Student: The target is an archaeal ChlI/MoxR AAA lid domain-containing protein.

Target sequence: MPLSEEHRKYALKLVSATRPKEGNIASQYLDYGASPRASIGLVLAAKARALIQGRNYVSQKDVEAMAYPVLRHRIILNFESERKGTSPDEVIEKIIGGV

Starting binder: SKKKRLKQARKFAKEMQELNEENEAWQERQIRRNARRRGRGGRRRYRRLLRKVRRNNKGLSREYRKMAKQVEKMLKKW

This is the structural model for those sequences.
């Protein structure tokens, strides 16, 4: 199943955006983000989604859809976000909207 | 063949678990390094963060097993 450089780059952007840096969304909500290698996992999960849906190609929607199950378990909320009841999926949604 | 496709599905599941373990190790290193530099409080906070990392690893492993089963089911139809 072919994987475009575009989709790999997009996965890298999402994963990188989970790591706290000055001024980014992650710094507001997270203590720790996903490792850089998580982008490989996201690509593999997107391929699996395409297969399960009967497709022989991956779309950006596959990468976005798999961002939730993959990154939900790879990010750690900071104390303030936990106190407010912020969910990991809410943070992932903001990150997707920001890239 | 169906046998070959099932072997691919199992290889996929193994790769995902290996990446999950690599992420866990990476996060543990970040937490340890940060605790030395920033004085994030006592060993209770450090241990709490490590428990969260491990809980996340279990959650991700469950997601990957579920996905692998779906892939196997799809490939059996072919």
């Amino acid at each position: 199943m072919p994987l475009s450089e575009e989709h790999r780059k997009y996965a890298l952007k999402l994963v990188s955006a989970t790591r706290p840096k000055e001024g980014n969304i992650a710094s507001q909500y997270l203590d720790y983000g996903a490792s850089p290698r998580a982008s490989i996992g996201l690509v593999l999960a997107a391929k699996a989604r395409a297969l399960i849906q009967g497709r022989n190609y991956v779309s950006q929607k596959d990468v976005e859809a798999m961002a939730y199950p993959v990154l939900r378990h790879r990010i750690i909320l900071n104390f303030e976000s936990e106190r407010k009841g912020t969910s990991p999926d809410e943070v992932i949604e903001k990150i997707i909207g920001g890239v | 063949s169906k046998k070959k496709r099932l072997k691919q599905a199992r290889k996929f599941a193994k790769e995902m678990q290996e990446l999950n373990e690599e992420n866990e190790a990476w996060q543990e290193r970040q937490i340890r390094r940060n605790a030395r530099r920033r004085g994030r409080g006592g060993r209770r906070r450090y241990r709490r963060l490590l428990r969260k990392v491990r809980r996340n690893n279990k959650g991700l492993s469950r997601e990957y097993r579920k996905m692998a089963k779906q892939v196997e089911k799809m490939l059996k139809k072919w």

All structures and effects here are computed predictions, with no experimental test behind them. How does the binder mutant N23L fare?

Tutor: Predicted binding is much weaker, so the start remains the reference. In the binder's first helix, N23 hydrogen-bonds to the side chain and backbone of target S35. Leucine touches target R37 and A38 instead, and in this setting those contacts apparently cannot repay the lost bonds.

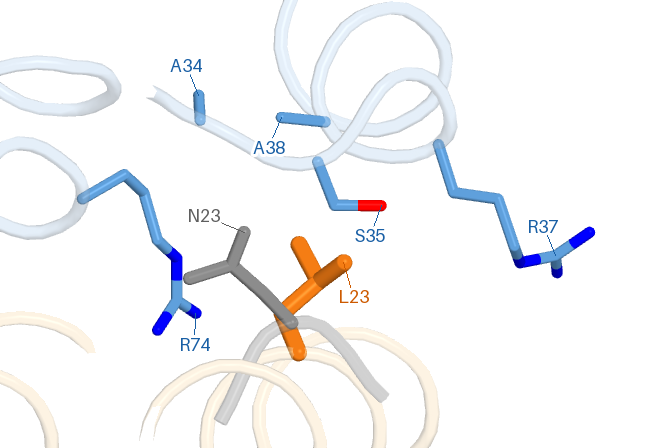
N23L, with the old side chain in gray, the new one in orange, and target S35, R37, A38 and R74 in blue. In every panel, a dashed line is a polar contact in that particular model; the description keeps to bonds found in a majority of the models.

Student: What about R5K+N23L+G59L+L60Q?

Tutor: It ranks higher and becomes the reference. In the second helix, L59 rests against target H73, which glycine hardly reached, and Q60 adds a hydrogen bond to the backbone of target P69. Binder K5 makes no lasting contact. Since N23L alone is harmful, its companions seem to compensate, though their individual shares are unknown.

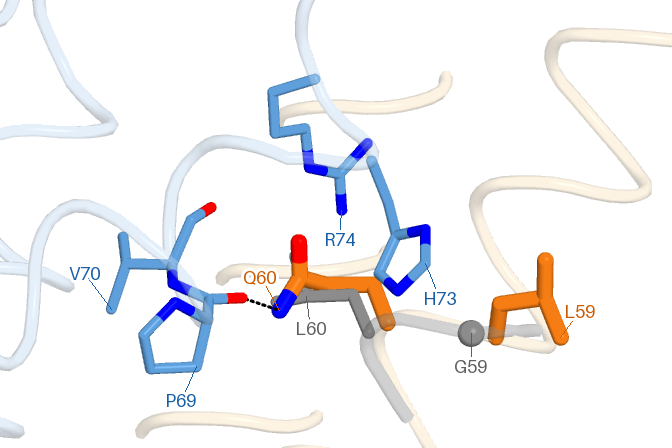
L60Q and G59L beside target P69, V70, H73 and R74.

Student: What does N56R do?

Tutor: Predicted affinity is far lower. This second-helix position gains a hydrogen bond to the backbone of target I75 but leaves target H73, as does binder E63. The longer side chain may disrupt the fit around that histidine.

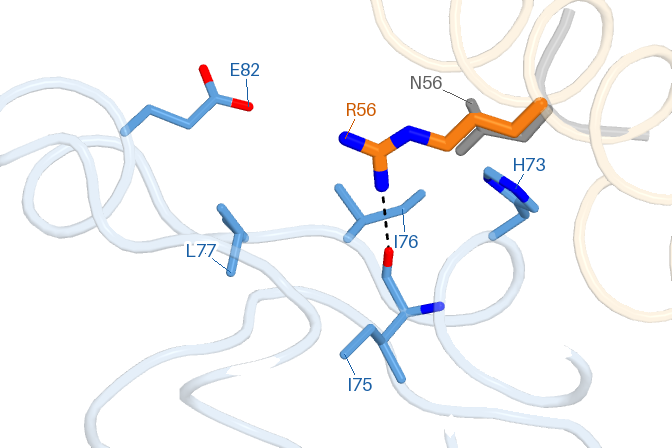
N56R near target H73, I75 and I76.

Student: And N34D?

Tutor: The modelled interface improves, and D34 is carried forward. Late in the first helix, aspartate keeps asparagine's hydrogen bond to target Y32 and also lies against that residue. The two side chains are similar in shape, so the snugger contact or the new negative charge may be responsible.

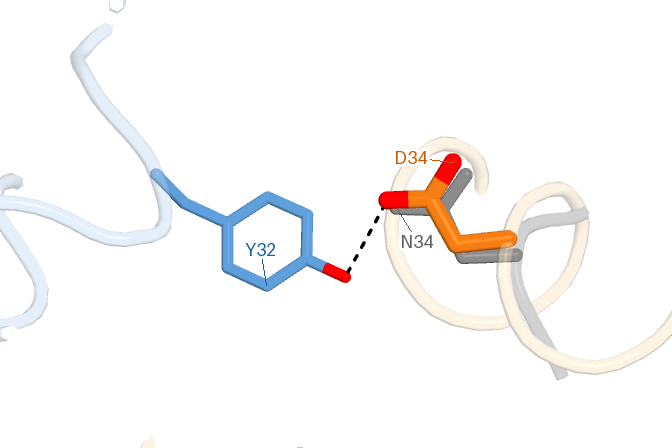
N34D beside target Y32.

Student: How does I31Y+D34N+L59Q+V71F compare?

Tutor: It ranks far lower. The binder cannot be placed reliably, so there are no new contacts to interpret. The mutant undoes D34, makes the leucine beside target H73 polar, and puts larger rings where binder I31 met target Y32 and binder V71 met target A48 and I52. Crowding is only a guess.

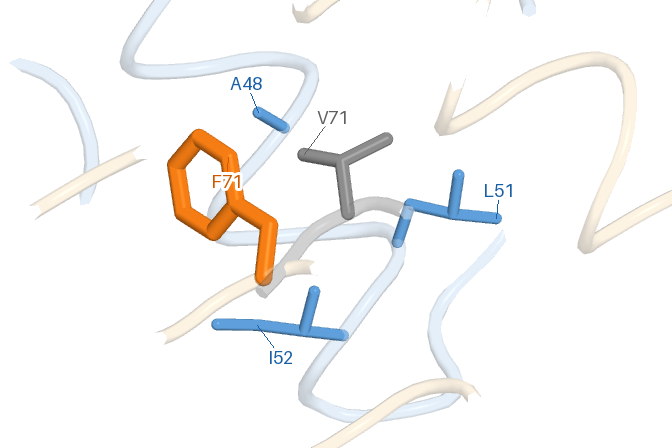
V71F with target A48, L51 and I52.

Student: What happens with L23R+R45F+N56G?

Tutor: It is a poorer predicted binder. Binder R23 brings a positive charge close to target R74, F45 in the second helix gives up a salt bridge to target D31, and G56 only grazes target H73. Any of these could contribute.

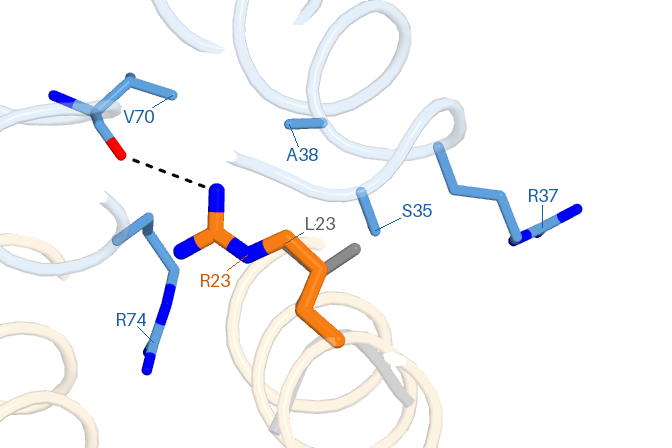
L23R among target R37, A38 and R74.

Student: And L23R+L59Q?

Tutor: Predicted binding is much weaker. Binder Q59 stays against target H73 and even hydrogen-bonds to it, but R23 again sits near target R74, which loses its bond to the backbone of binder N20. Charge repulsion fits both L23R mutants, although neither isolates it.

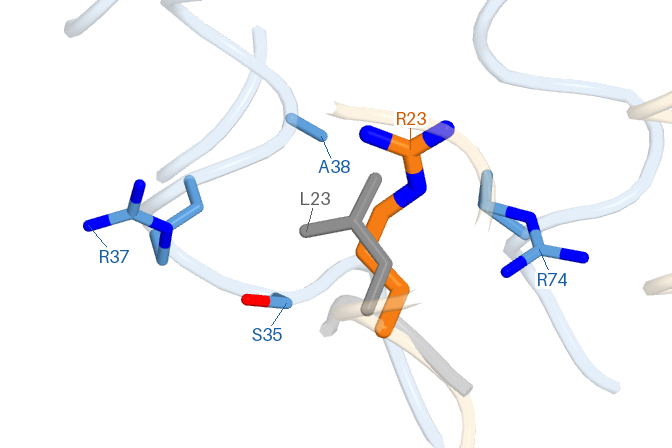
L23R with target S35, R37, A38 and R74.

Student: What comes of E22D+L23F+Q30R+L59M?

Tutor: The modelled interface deteriorates. Binder D22 preserves the salt bridge to target R37, and M59 still meets target H73. However, F23 shifts from target R37 and A38 toward A34 and S35, while R30 nearly leaves target Y32. Hydrogen bonds to target G33 and R74 also vanish, perhaps because the ring displaces its neighbours.

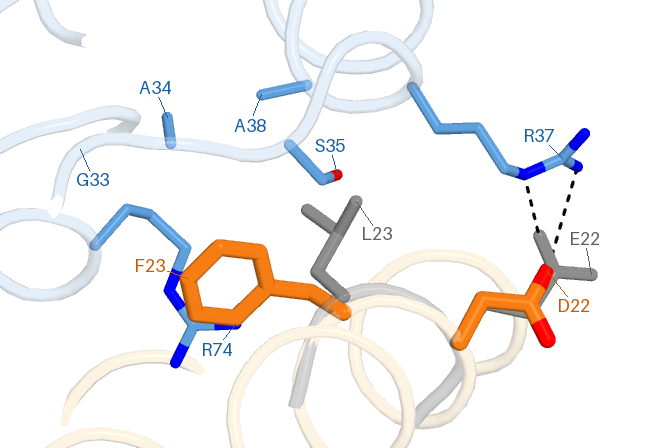
L23F and E22D near target A34, S35, R37 and R74.

Student: How about E15L+N56S?

Tutor: It ranks lower. Position 15 in the first helix only brushes target L44 with either side chain, S56 keeps the contact with target H73, and binder W78 gains one with target G54. These contacts do not explain the decline.

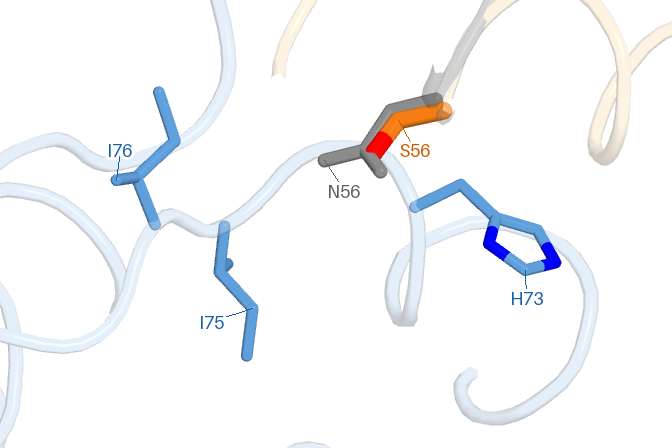
N56S beside target H73, I75 and I76.

Student: What does R10L+V53S give?

Tutor: Predicted affinity is higher, making this the reference. Before and after, position 10 in the first helix has no stable target contact, and position 53 in the second only skims target I76. Elsewhere, binder K5 now reaches target L51 and G54, and binder L6 reaches target I52, while some other contacts drop away. The benefit may be indirect, through how the first helix sits.

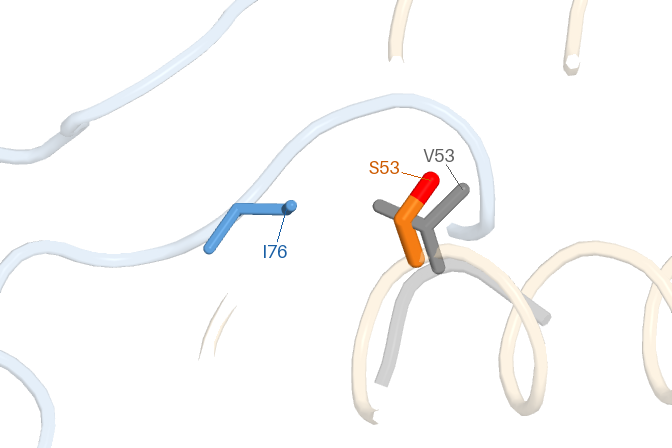
V53S near target I76.

Student: And W26S+R45Y+K52N?

Tutor: Predicted binding is weaker. In the first helix, W26 spreads across target R19, A34, S35 and P36, a surface serine is too small to cover. Binder Y45 replaces the salt bridge to target D31 with a hydrogen bond and packing, and N52 loses the bridge to target E82, though binder R48 picks that up. The missing ring is a plausible cause, but it is not isolated.

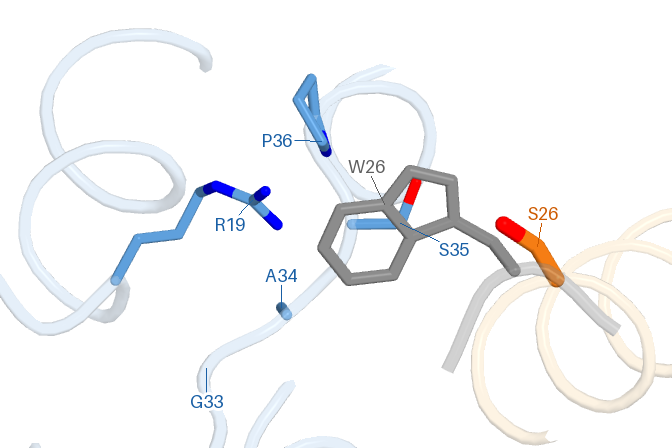
W26S with target R19, A34, S35 and P36.

Student: What about W26Y+N56D?

Tutor: This mutant ranks lower. Tyrosine retains target S35 and P36 but misses R19 and A34. Binder D56 still touches target H73, while the salt bridge from binder K52 to target E82 disappears. Either the smaller ring or the added charge could matter.

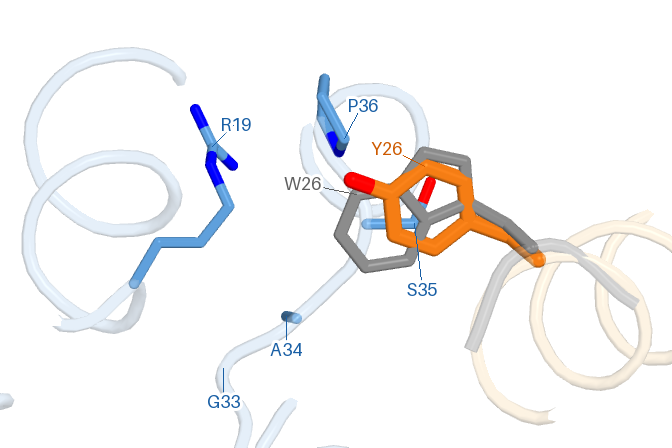
W26Y with target R19, A34, S35 and P36.

Student: How does I31L+L59M+E63R fare?

Tutor: The modelled interface deteriorates sharply. In the second helix, E63 touched target P69, formed a salt bridge with target R72 and hydrogen-bonded to target H73. Neither R63 nor M59 holds a target contact, although binder L31 still meets target Y32. Reversing the charge beside target R72 is a likely contributor.

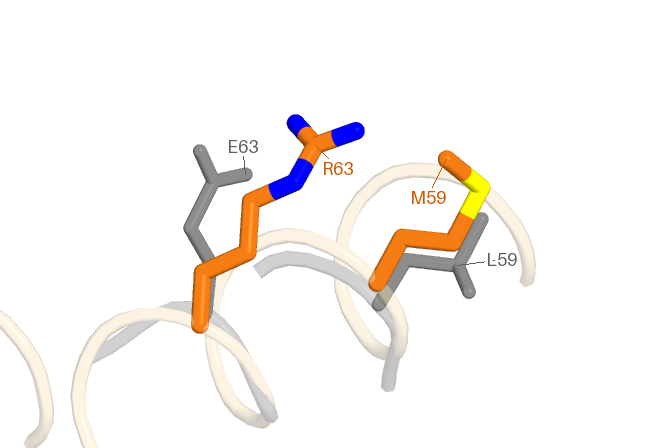
E63R and L59M, with the old binder laid onto the new pose and no target residue near enough to draw.

Student: What is the result for L23K+D34S+Q60E+V71G?

Tutor: It is a far poorer predicted binder. Its position on the target is too uncertain to assign contacts. Judging from the reference, K23 could repel target R74, S34 could lose target Y32, E60 lacks the amide that donates a bond to target P69, and G71 has no side chain to offer target I52.

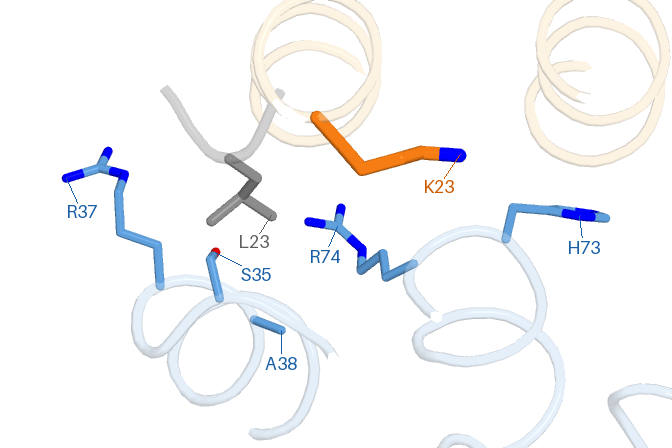
L23K with target R37, A38 and R74.

Student: And E63P by itself?

Tutor: Predicted affinity is lower. Proline loses the glutamate's contacts with target P69, R72 and H73, and binder L6 and A9 come away from target I52. This supports a role for the acid, though proline may also distort the helix.

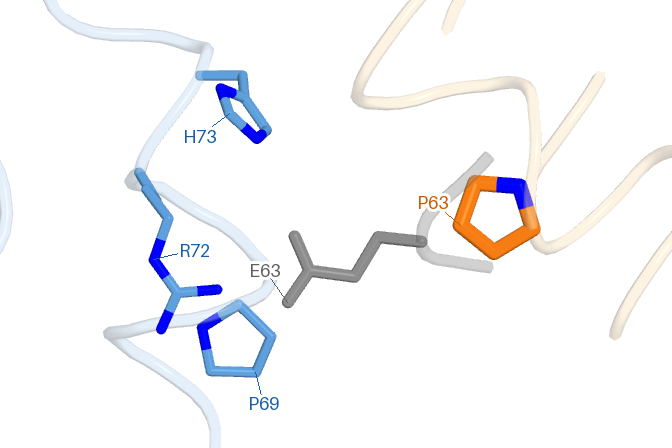
E63P near target P69, R72 and H73.

Student: What follows from L19Q+N20Q+D34L?

Tutor: It ranks much lower. Along the first helix, polar Q19 largely gives up leucine's contact with target I40, and L34 no longer holds target Y32. Binder Q20 keeps a hydrogen bond to target R74, but binder E24 loses its salt bridge there. The chemistry seems mismatched at both 19 and 34.

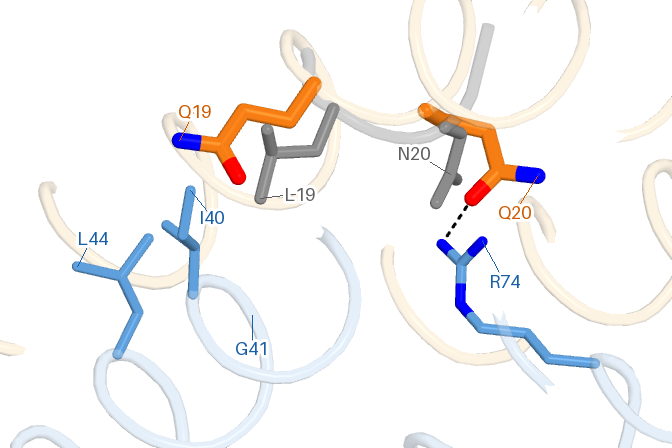
L19Q and N20Q beside target I40, G41, L44 and R74.

Student: How about A9I+M16Y+R45F+M74L?

Tutor: Predicted binding is far weaker. In the first helix, small A9 fits against target A48, L51 and I52, whereas isoleucine keeps only L51. Binder Y16 meets target G41 in place of L44 and A45. In the second helix, F45 loses the bridge to target D31 and L74 loses target I52. Extra bulk may push the binder off this nonpolar surface.

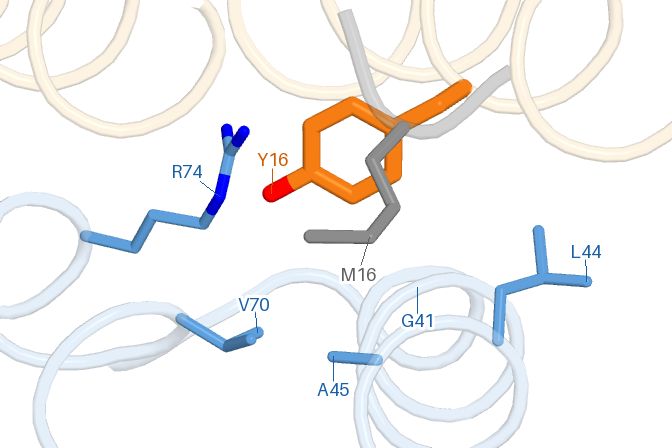
M16Y near target G41, L44 and A45.

Student: And M16I+W26V+D34V?

Tutor: Predicted affinity is much lower. Binder I16 preserves the contacts with target L44 and A45, but neither valine engages the target, so the tryptophan's broad footprint and the bond to target Y32 are gone. Those losses probably matter, and valine is also a poor helix former.

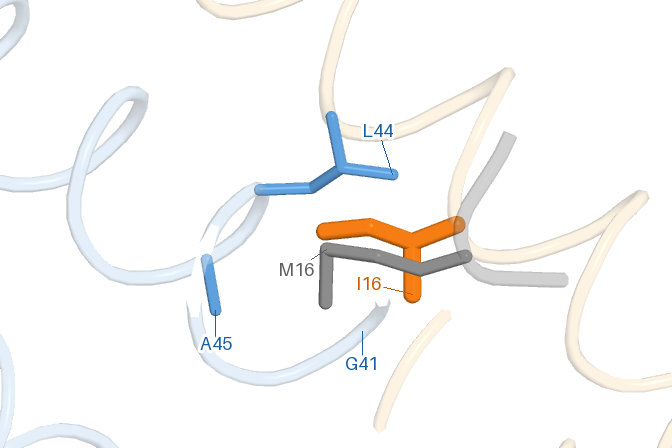
M16I beside target G41, L44 and A45.

Student: What does K2R+F12L+E21P do?

Tutor: It is a better predicted binder and becomes the reference. All these mutations lie in the first helix. R2 gains a hydrogen bond to the backbone of target I52, where lysine had no lasting contact. L12 keeps target K47 and A48 but drops L44 and L51, and position 21 stays off the target. The new bond may help, but no single mutation can be credited.

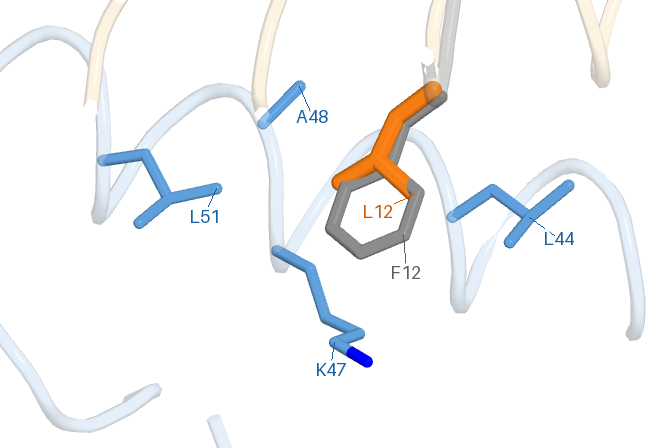
F12L with target L44, K47, A48 and L51.

Student: Which design is best overall?

Tutor: That reference, which ranks far higher than the start. It carries K2R+R5K+R10L+F12L+E21P+N23L+N34D+V53S+G59L+L60Q, and its interface is modelled with confidence.

Its sequence: SRKKKLKQALKLAKEMQELNPELEAWQERQIRRDARRRGRGGRRRYRRLLRKSRRNNKLQSREYRKMAKQVEKMLKKW

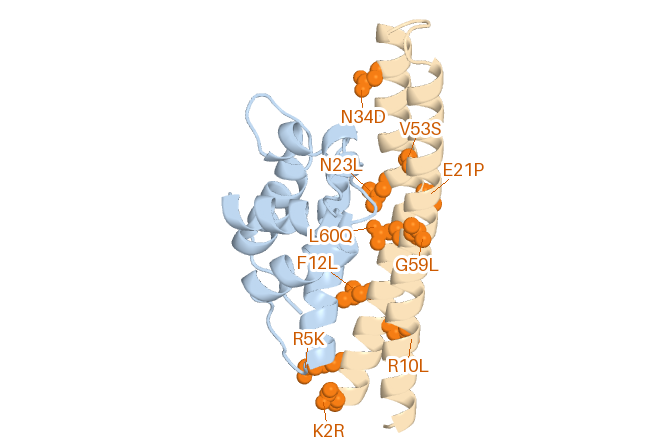
The whole final complex, with the target pale blue, the binder pale orange and side chains that differ from the start as orange spheres.

Student: What does this target want from a binder?

Tutor: The predictions favor nonpolar side chains of modest bulk along target I40, L44, A48 and I52, supplied by binder A9, L12, M16, L19, V71 and M74. They favor a broad ring, binder W26, over target A34 to P36, and aspartate at 34 beside target Y32. Around target P69, R72 and H73, the preferred binder set is compact N56, nonpolar L59, hydrogen-bonding Q60 and acidic E63. Binder E22, E24 and R45 offer opposite charges to target R37, R74 and D31, respectively.

They disfavor positive charge at binder positions 23, 56 and 63, proline at 63, smaller residues at 26, nonpolar ones at 34, and added bulk at 9, 16 or 71. Many of these preferences are inferred from combined mutations, and context matters: leucine at 23 lowers predicted affinity on its own, yet belongs to the highest-ranking design.